# Mutating a minibinder against a Thermus PfkB family carbohydrate kinase

The target is a PfkB family carbohydrate kinase from Thermus.

Target sequence: MVEKPAIALVGESLVDLVLEGESPLTFTGSLGGSVLNTATVLARLGYPVRFFSEVGEDWLSAWSEAEMARRGLNPKLRRHPGPMPLALVRLDPEGNARYSFHRPFQAPFLPEAGALRGGGGGGSVLRST

Starting binder: SLQAETNAAVLELVLEFLETVKGQKGEPIIMVDIEPKPDKVDIEATLYFKDIIITKTRTIPIN

All structures and binding changes here are computed, not measured, and reflect how a prediction model rates each variant's interface.

## The helix and the strands

What happens when binder Asn7 goes to Asp and Met31 to Lys? The pair is predicted to boost binding. On the helix, Asp7 keeps the hydrogen bond to target Ser34 and also bonds to Asn37, plausibly because a carboxylate is a good acceptor. On the first strand, Lys31 lies against target Val10 and Leu110, as methionine did. Either mutation could be responsible, and both enter the template, the best design so far.

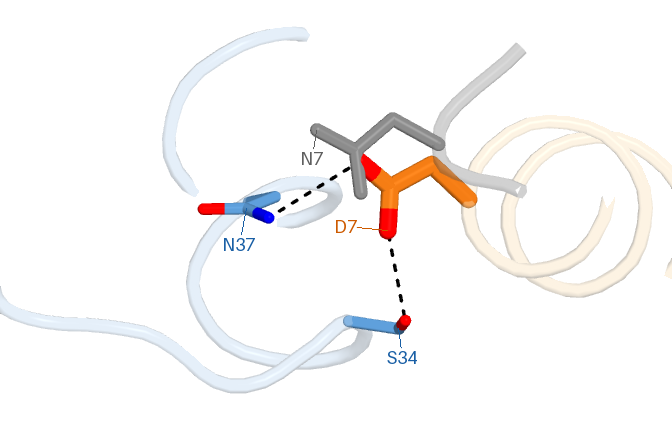
Binder Asn7 (gray) to Asp (orange), with target Ser34 and Asn37 in blue. Each close-up shows one of several predicted models, with close polar atoms joined by dashes; the text follows the consensus of the predictions, so the two can differ.

How about binder Pro28 to Asp with Lys31 to Leu? Predicted binding diminishes sharply, so the template stays. Asp28 retains the loop's backbone hydrogen bond to target Ala8, but the binder shifts, its Glu27 and Ile29 lose packing there, and Leu31 leaves target Leu110. Proline's rigidity may help hold this loop in place.

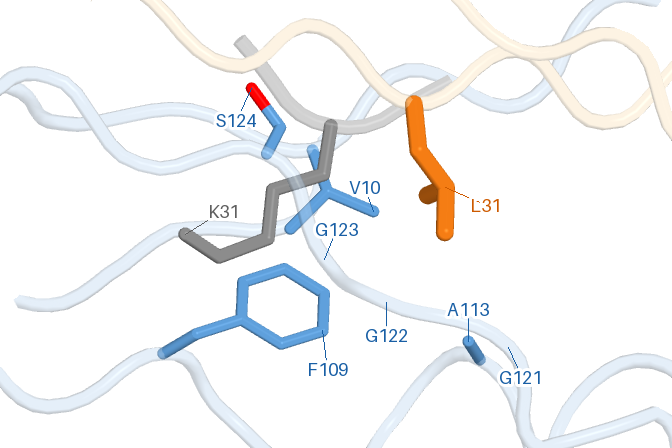
Binder Lys31 to Leu, with target Val10, Phe109 and Ala113.

Does changing Ile54 to Asn and Lys56 to Asn on the binder's third strand matter? Both are predicted to be tolerated, though neither is kept. Ile54's contact with target Leu126 and Lys56's faint touch on Ser128 disappear, suggesting that they contribute little.

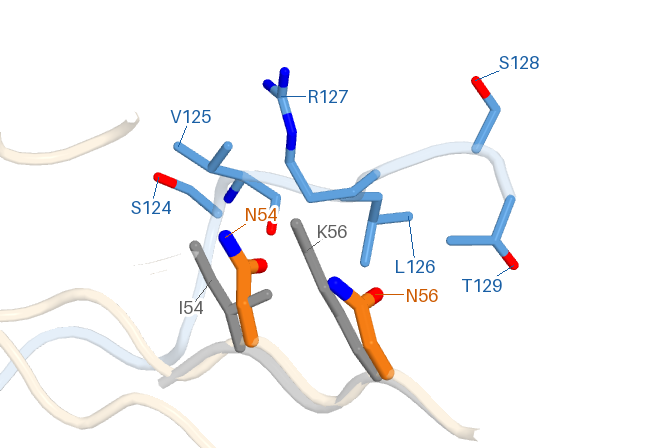
Binder Ile54 to Asn and Lys56 to Asn, with target Leu126 and Ser128.

## Around the first strand

What do binder Lys31 to Tyr and Thr57 to Ser do? They are predicted to be damaging and are dropped. Tyr31 keeps lysine's partners and adds a hydrogen bond to the backbone of target Leu110. However, the binder moves, its Tyr48 loses that leucine, and position 57 stops grazing the end of the target chain. An added hydrogen bond need not improve the whole interface.

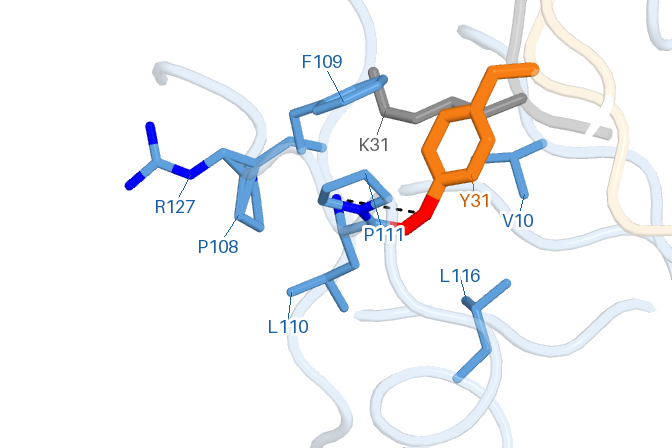
Binder Lys31 to Tyr, with target Val10 and Leu110.

And binder Glu27 to Lys with Ile30 to Thr? This mutant is predicted to diminish binding and is set aside. Reversing the loop's charge removes the salt bridge to target Arg50 and the packing on Ala6, Ile7 and Ala8. Thr30 preserves its backbone bonds and still meets target Leu9, although a polar side chain probably suits that leucine less well.

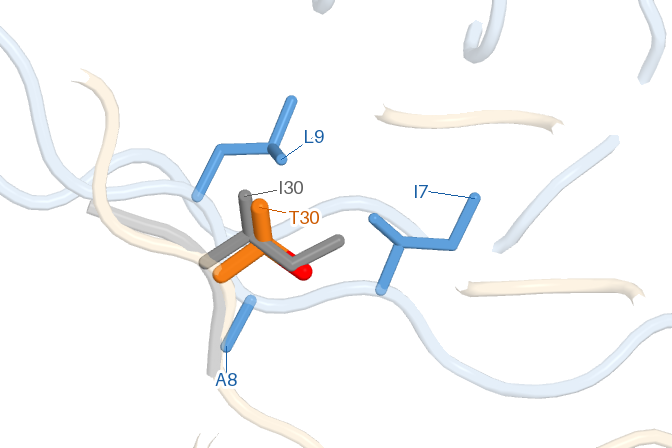
Binder Ile30 to Thr, with target Ile7, Ala8 and Leu9.

What follows from binder Lys31 to Met and Val32 to Trp? The predicted damage is severe, and the template stands. Met31 loses target Leu110, while Trp32 keeps valine's backbone bond to target Val10 and contact with Val35. The binder's helix loses packing on target Leu9 and Thr38, perhaps crowded by the bulky indole.

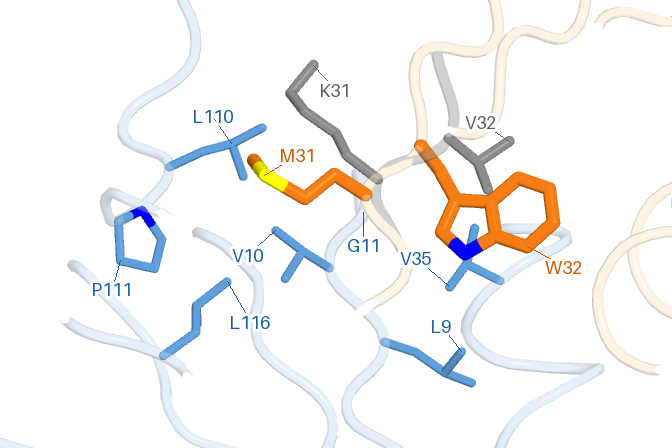
Binder Val32 to Trp and Lys31 to Met, with target Val10, Val35 and Leu110.

How does the binder fare with Ile29 to Pro and Asp51 to Asn? Binding is predicted to diminish greatly, so neither stays. Pro29 holds target Leu116 but loses Ala8, and binder Pro28 loses its backbone bond as the pose changes. Proline fits strands poorly, a likely cause, since loop position 51 gives up only a glancing contact with target Gly123.

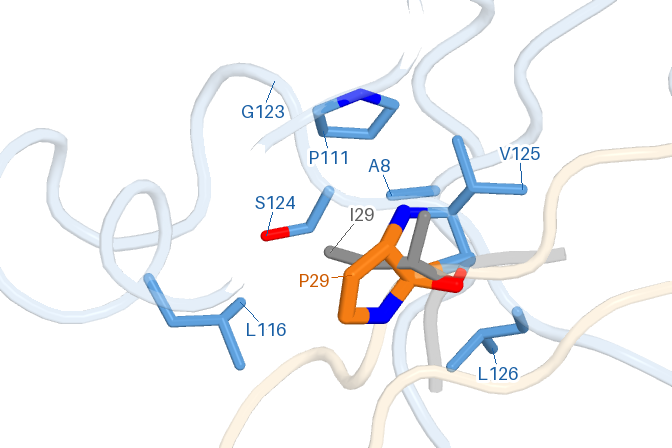
Binder Ile29 to Pro, with target Ala8 and Leu116.

What of binder Asp33 to Asn and Glu44 to Leu, on the first and second strands? The prediction is neutral, leaving the template unchanged. Neither acid had a steady target partner, and of the replacements only Asn33 brushes the target, at Pro108.

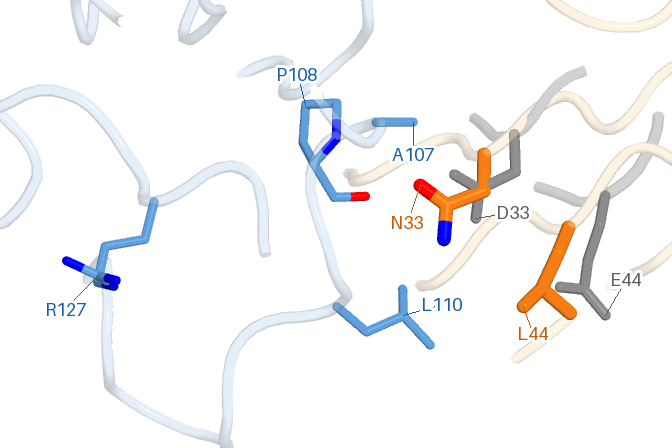
Binder Asp33 to Asn and Glu44 to Leu, with target Pro108 and Arg127.

## The helix ends and the sheet

Where do binder Gln3 to Pro and Pro36 to Gln lead? Together they are predicted to be advantageous, and this mutant becomes the template. Early in the helix, Pro3 trades a hydrogen bond to target Ser34 for a light touch on Tyr99. At the first strand's end, Gln36 keeps target Phe101 and also reaches Tyr99. Better coverage of these aromatic rings may explain the gain.

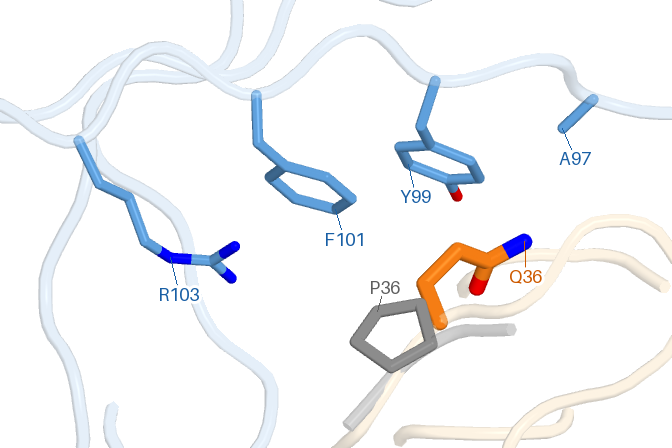
Binder Pro36 to Gln, with target Tyr99 and Phe101.

Do binder Val32 to Ile and Ile52 to Leu make a difference? They are predicted to be damaging and are discarded. Ile32 keeps valine's partners, target Val10 and Val35, and third-strand position 52 has no steady contact either way. The helix gains target Thr38 but loses Leu42, so extra bulk at 32 may nudge it.

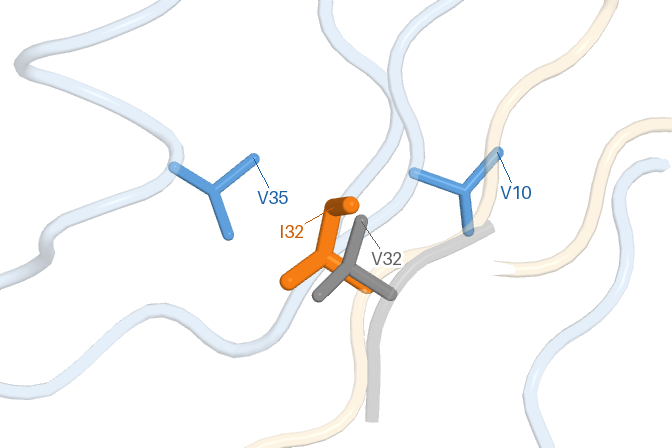
Binder Val32 to Ile, with target Val10 and Val35.

What if binder Ile52 to Leu comes with Tyr48 to Phe instead? This combination is predicted to be tolerated, and is not adopted. Phe48, on the second strand, gains contact with target Leu126 to no evident benefit, while Leu52 still lacks a partner. That points toward Ile32 as the previous mutant's problem.

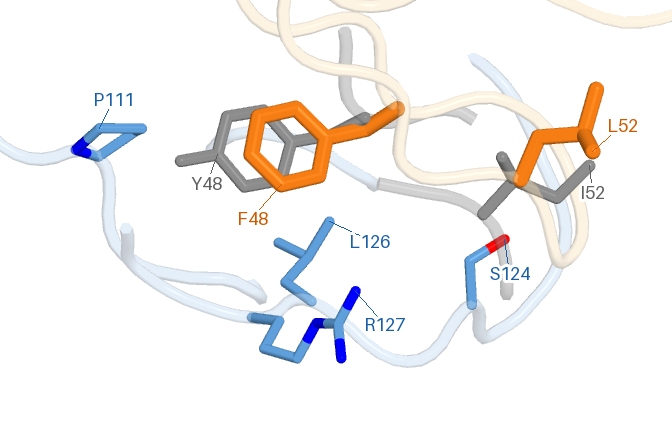
Binder Tyr48 to Phe and Ile52 to Leu, with target Pro111 and Leu126.

How do binder Leu18 to Met and Thr46 to Ile turn out? They are predicted to boost binding, and both join the template. Met18, on the helix, meets the same hydrophobic patch as leucine: target Ile7, Leu42 and Tyr47. The binder resettles, bringing its Ile30 against target Ile7. Flexible methionine may fit the patch better, or Ile46, which has no steady target contact, may stabilize the second strand.

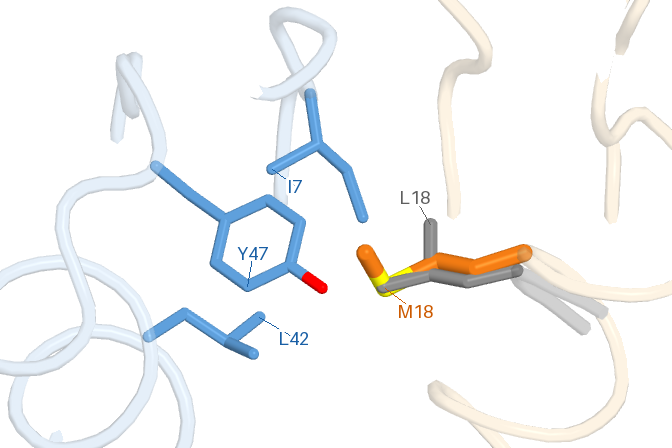
Binder Leu18 to Met, with target Ile7, Leu42 and Tyr47.

What comes of binder Gln36 to Ile with Lys40 to Ser? Predicted binding diminishes, so both are dropped. Position 36 touches target Phe101 before and after, and position 40 stays off the interface. The binder shifts, but the contacts do not explain the loss.

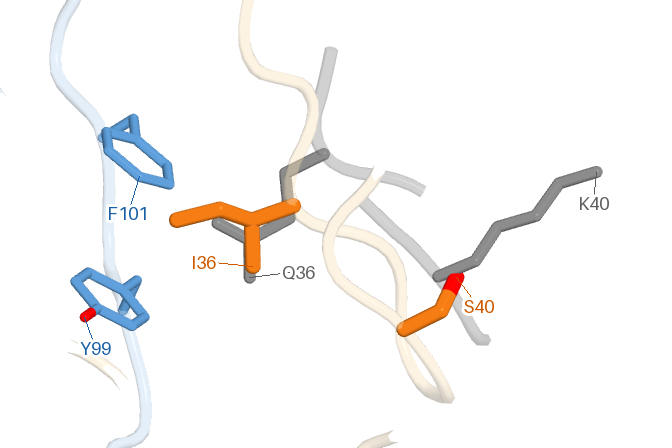
Binder Gln36 to Ile and Lys40 to Ser, with target Tyr99 and Phe101.

## The first strand's side chains

How does the binder respond to Ile29 to Leu and Lys31 to Gln? The pair is predicted to be tolerated, without replacing the template. Leu29 adds target Val10 to its contacts with Ala8 and Leu116, while Gln31 lets go of Leu110. These changes may offset each other, or both may be minor.

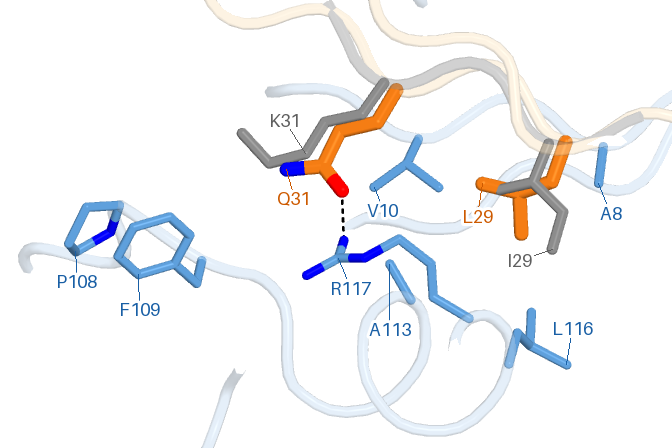
Binder Ile29 to Leu and Lys31 to Gln, with target Ala8, Val10 and Leu116.

And binder Lys31 to Asn with Val32 to Ile? This mutant is predicted to be damaging and goes no further. The shorter Asn31 misses target Leu110, while Ile32 keeps valine's contacts. Losing Leu110 was tolerated with glutamine, so suspicion again falls on Ile32, though asparagine may contribute.

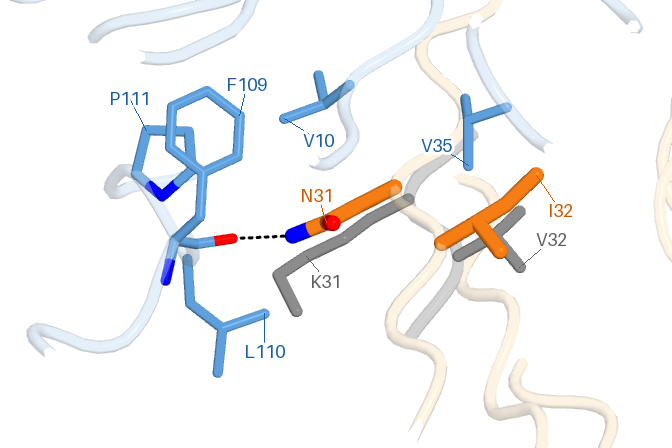
Binder Lys31 to Asn and Val32 to Ile, with target Val10, Val35 and Leu110.

## The helix face and the loop

What is the effect of binder Val10 to Phe and Glu27 to Asn? It is predicted to be highly damaging, and the template is retained. The model cannot place this binder reliably, so its contacts are unknown. A large ring may not fit where valine met target Ser34 and Val35, and neutral asparagine cannot form the salt bridge to Arg50.

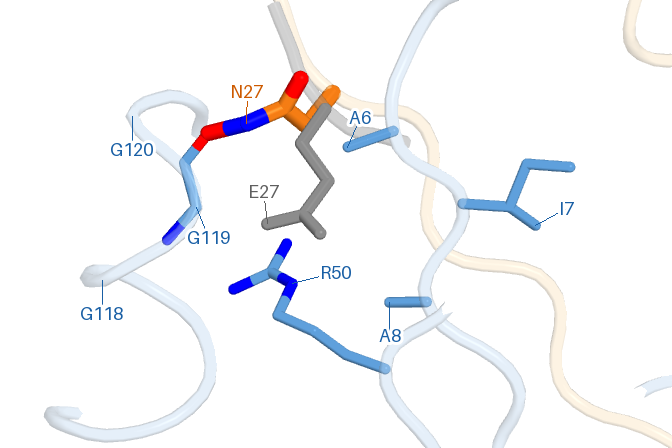
Binder Glu27 to Asn, with target Ala6, Ile7, Ala8 and Arg50.

What about binder Asp7 to Tyr and Ile34 to Val? Binding is predicted to diminish steeply, and neither is kept. Tyr7 rests against target Asn37 and Val41 but forfeits the hydrogen bonds to Ser34 and Asn37, probably the main cost. Binder position 34, on the first strand, only skims the target in either form.

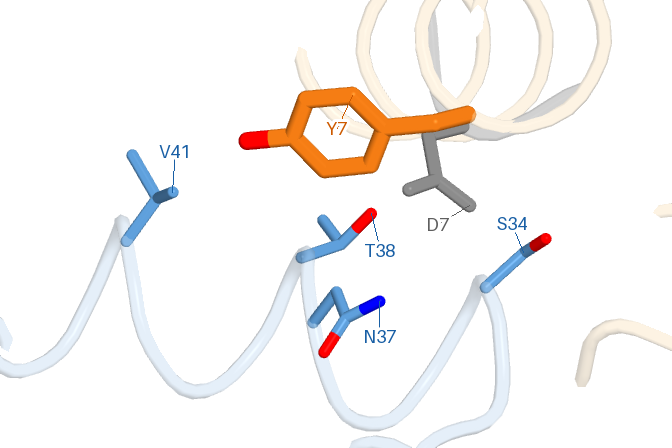
Binder Asp7 to Tyr, with target Ser34, Asn37 and Val41.

## The whole interface

The best design carries Gln3 to Pro, Asn7 to Asp, Leu18 to Met, Met31 to Lys, Pro36 to Gln and Thr46 to Ile. It is predicted to bind far better than the start, with a confidently modelled interface.

Final binder: SLPAETDAAVLELVLEFMETVKGQKGEPIIKVDIEQKPDKVDIEAILYFKDIIITKTRTIPIN

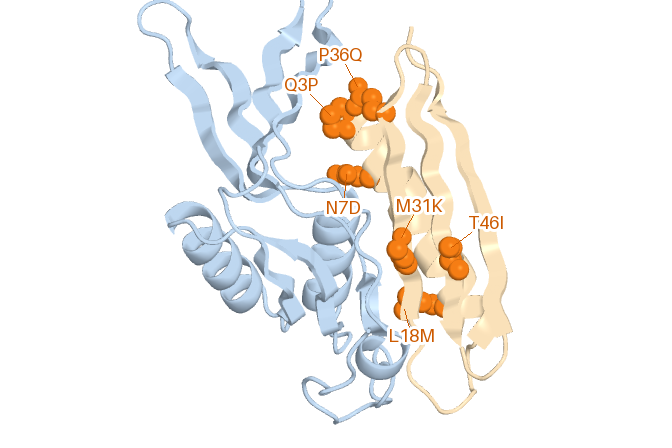
The final complex, with the target pale blue, the binder pale orange and the mutated side chains as orange spheres.

The predictions favor a binder whose Pro28, Ile30 and Val32 pair backbone to backbone with target Ala8 and Val10, with binder Glu27 alongside to meet target Arg50. Aliphatic side chains suit binder positions 29 and 30. Lysine suits 31, where glutamine is also tolerated together with Leu29.

On the binder's helix, they favor a short hydrogen bond acceptor, Asp7, facing target Ser34 and Asn37, compact valines at binder positions 10 and 14, and a hydrophobic residue at 18, best as methionine accompanied by Ile46. Binder Pro3 and Gln36 cover target Tyr99 and Phe101.

Because the mutations came in pairs, the cautions are inferences: in the binder, avoid added bulk at 7, 10 and 32, proline at 29, a polar residue at 30, and the loss of Glu27 or Pro28.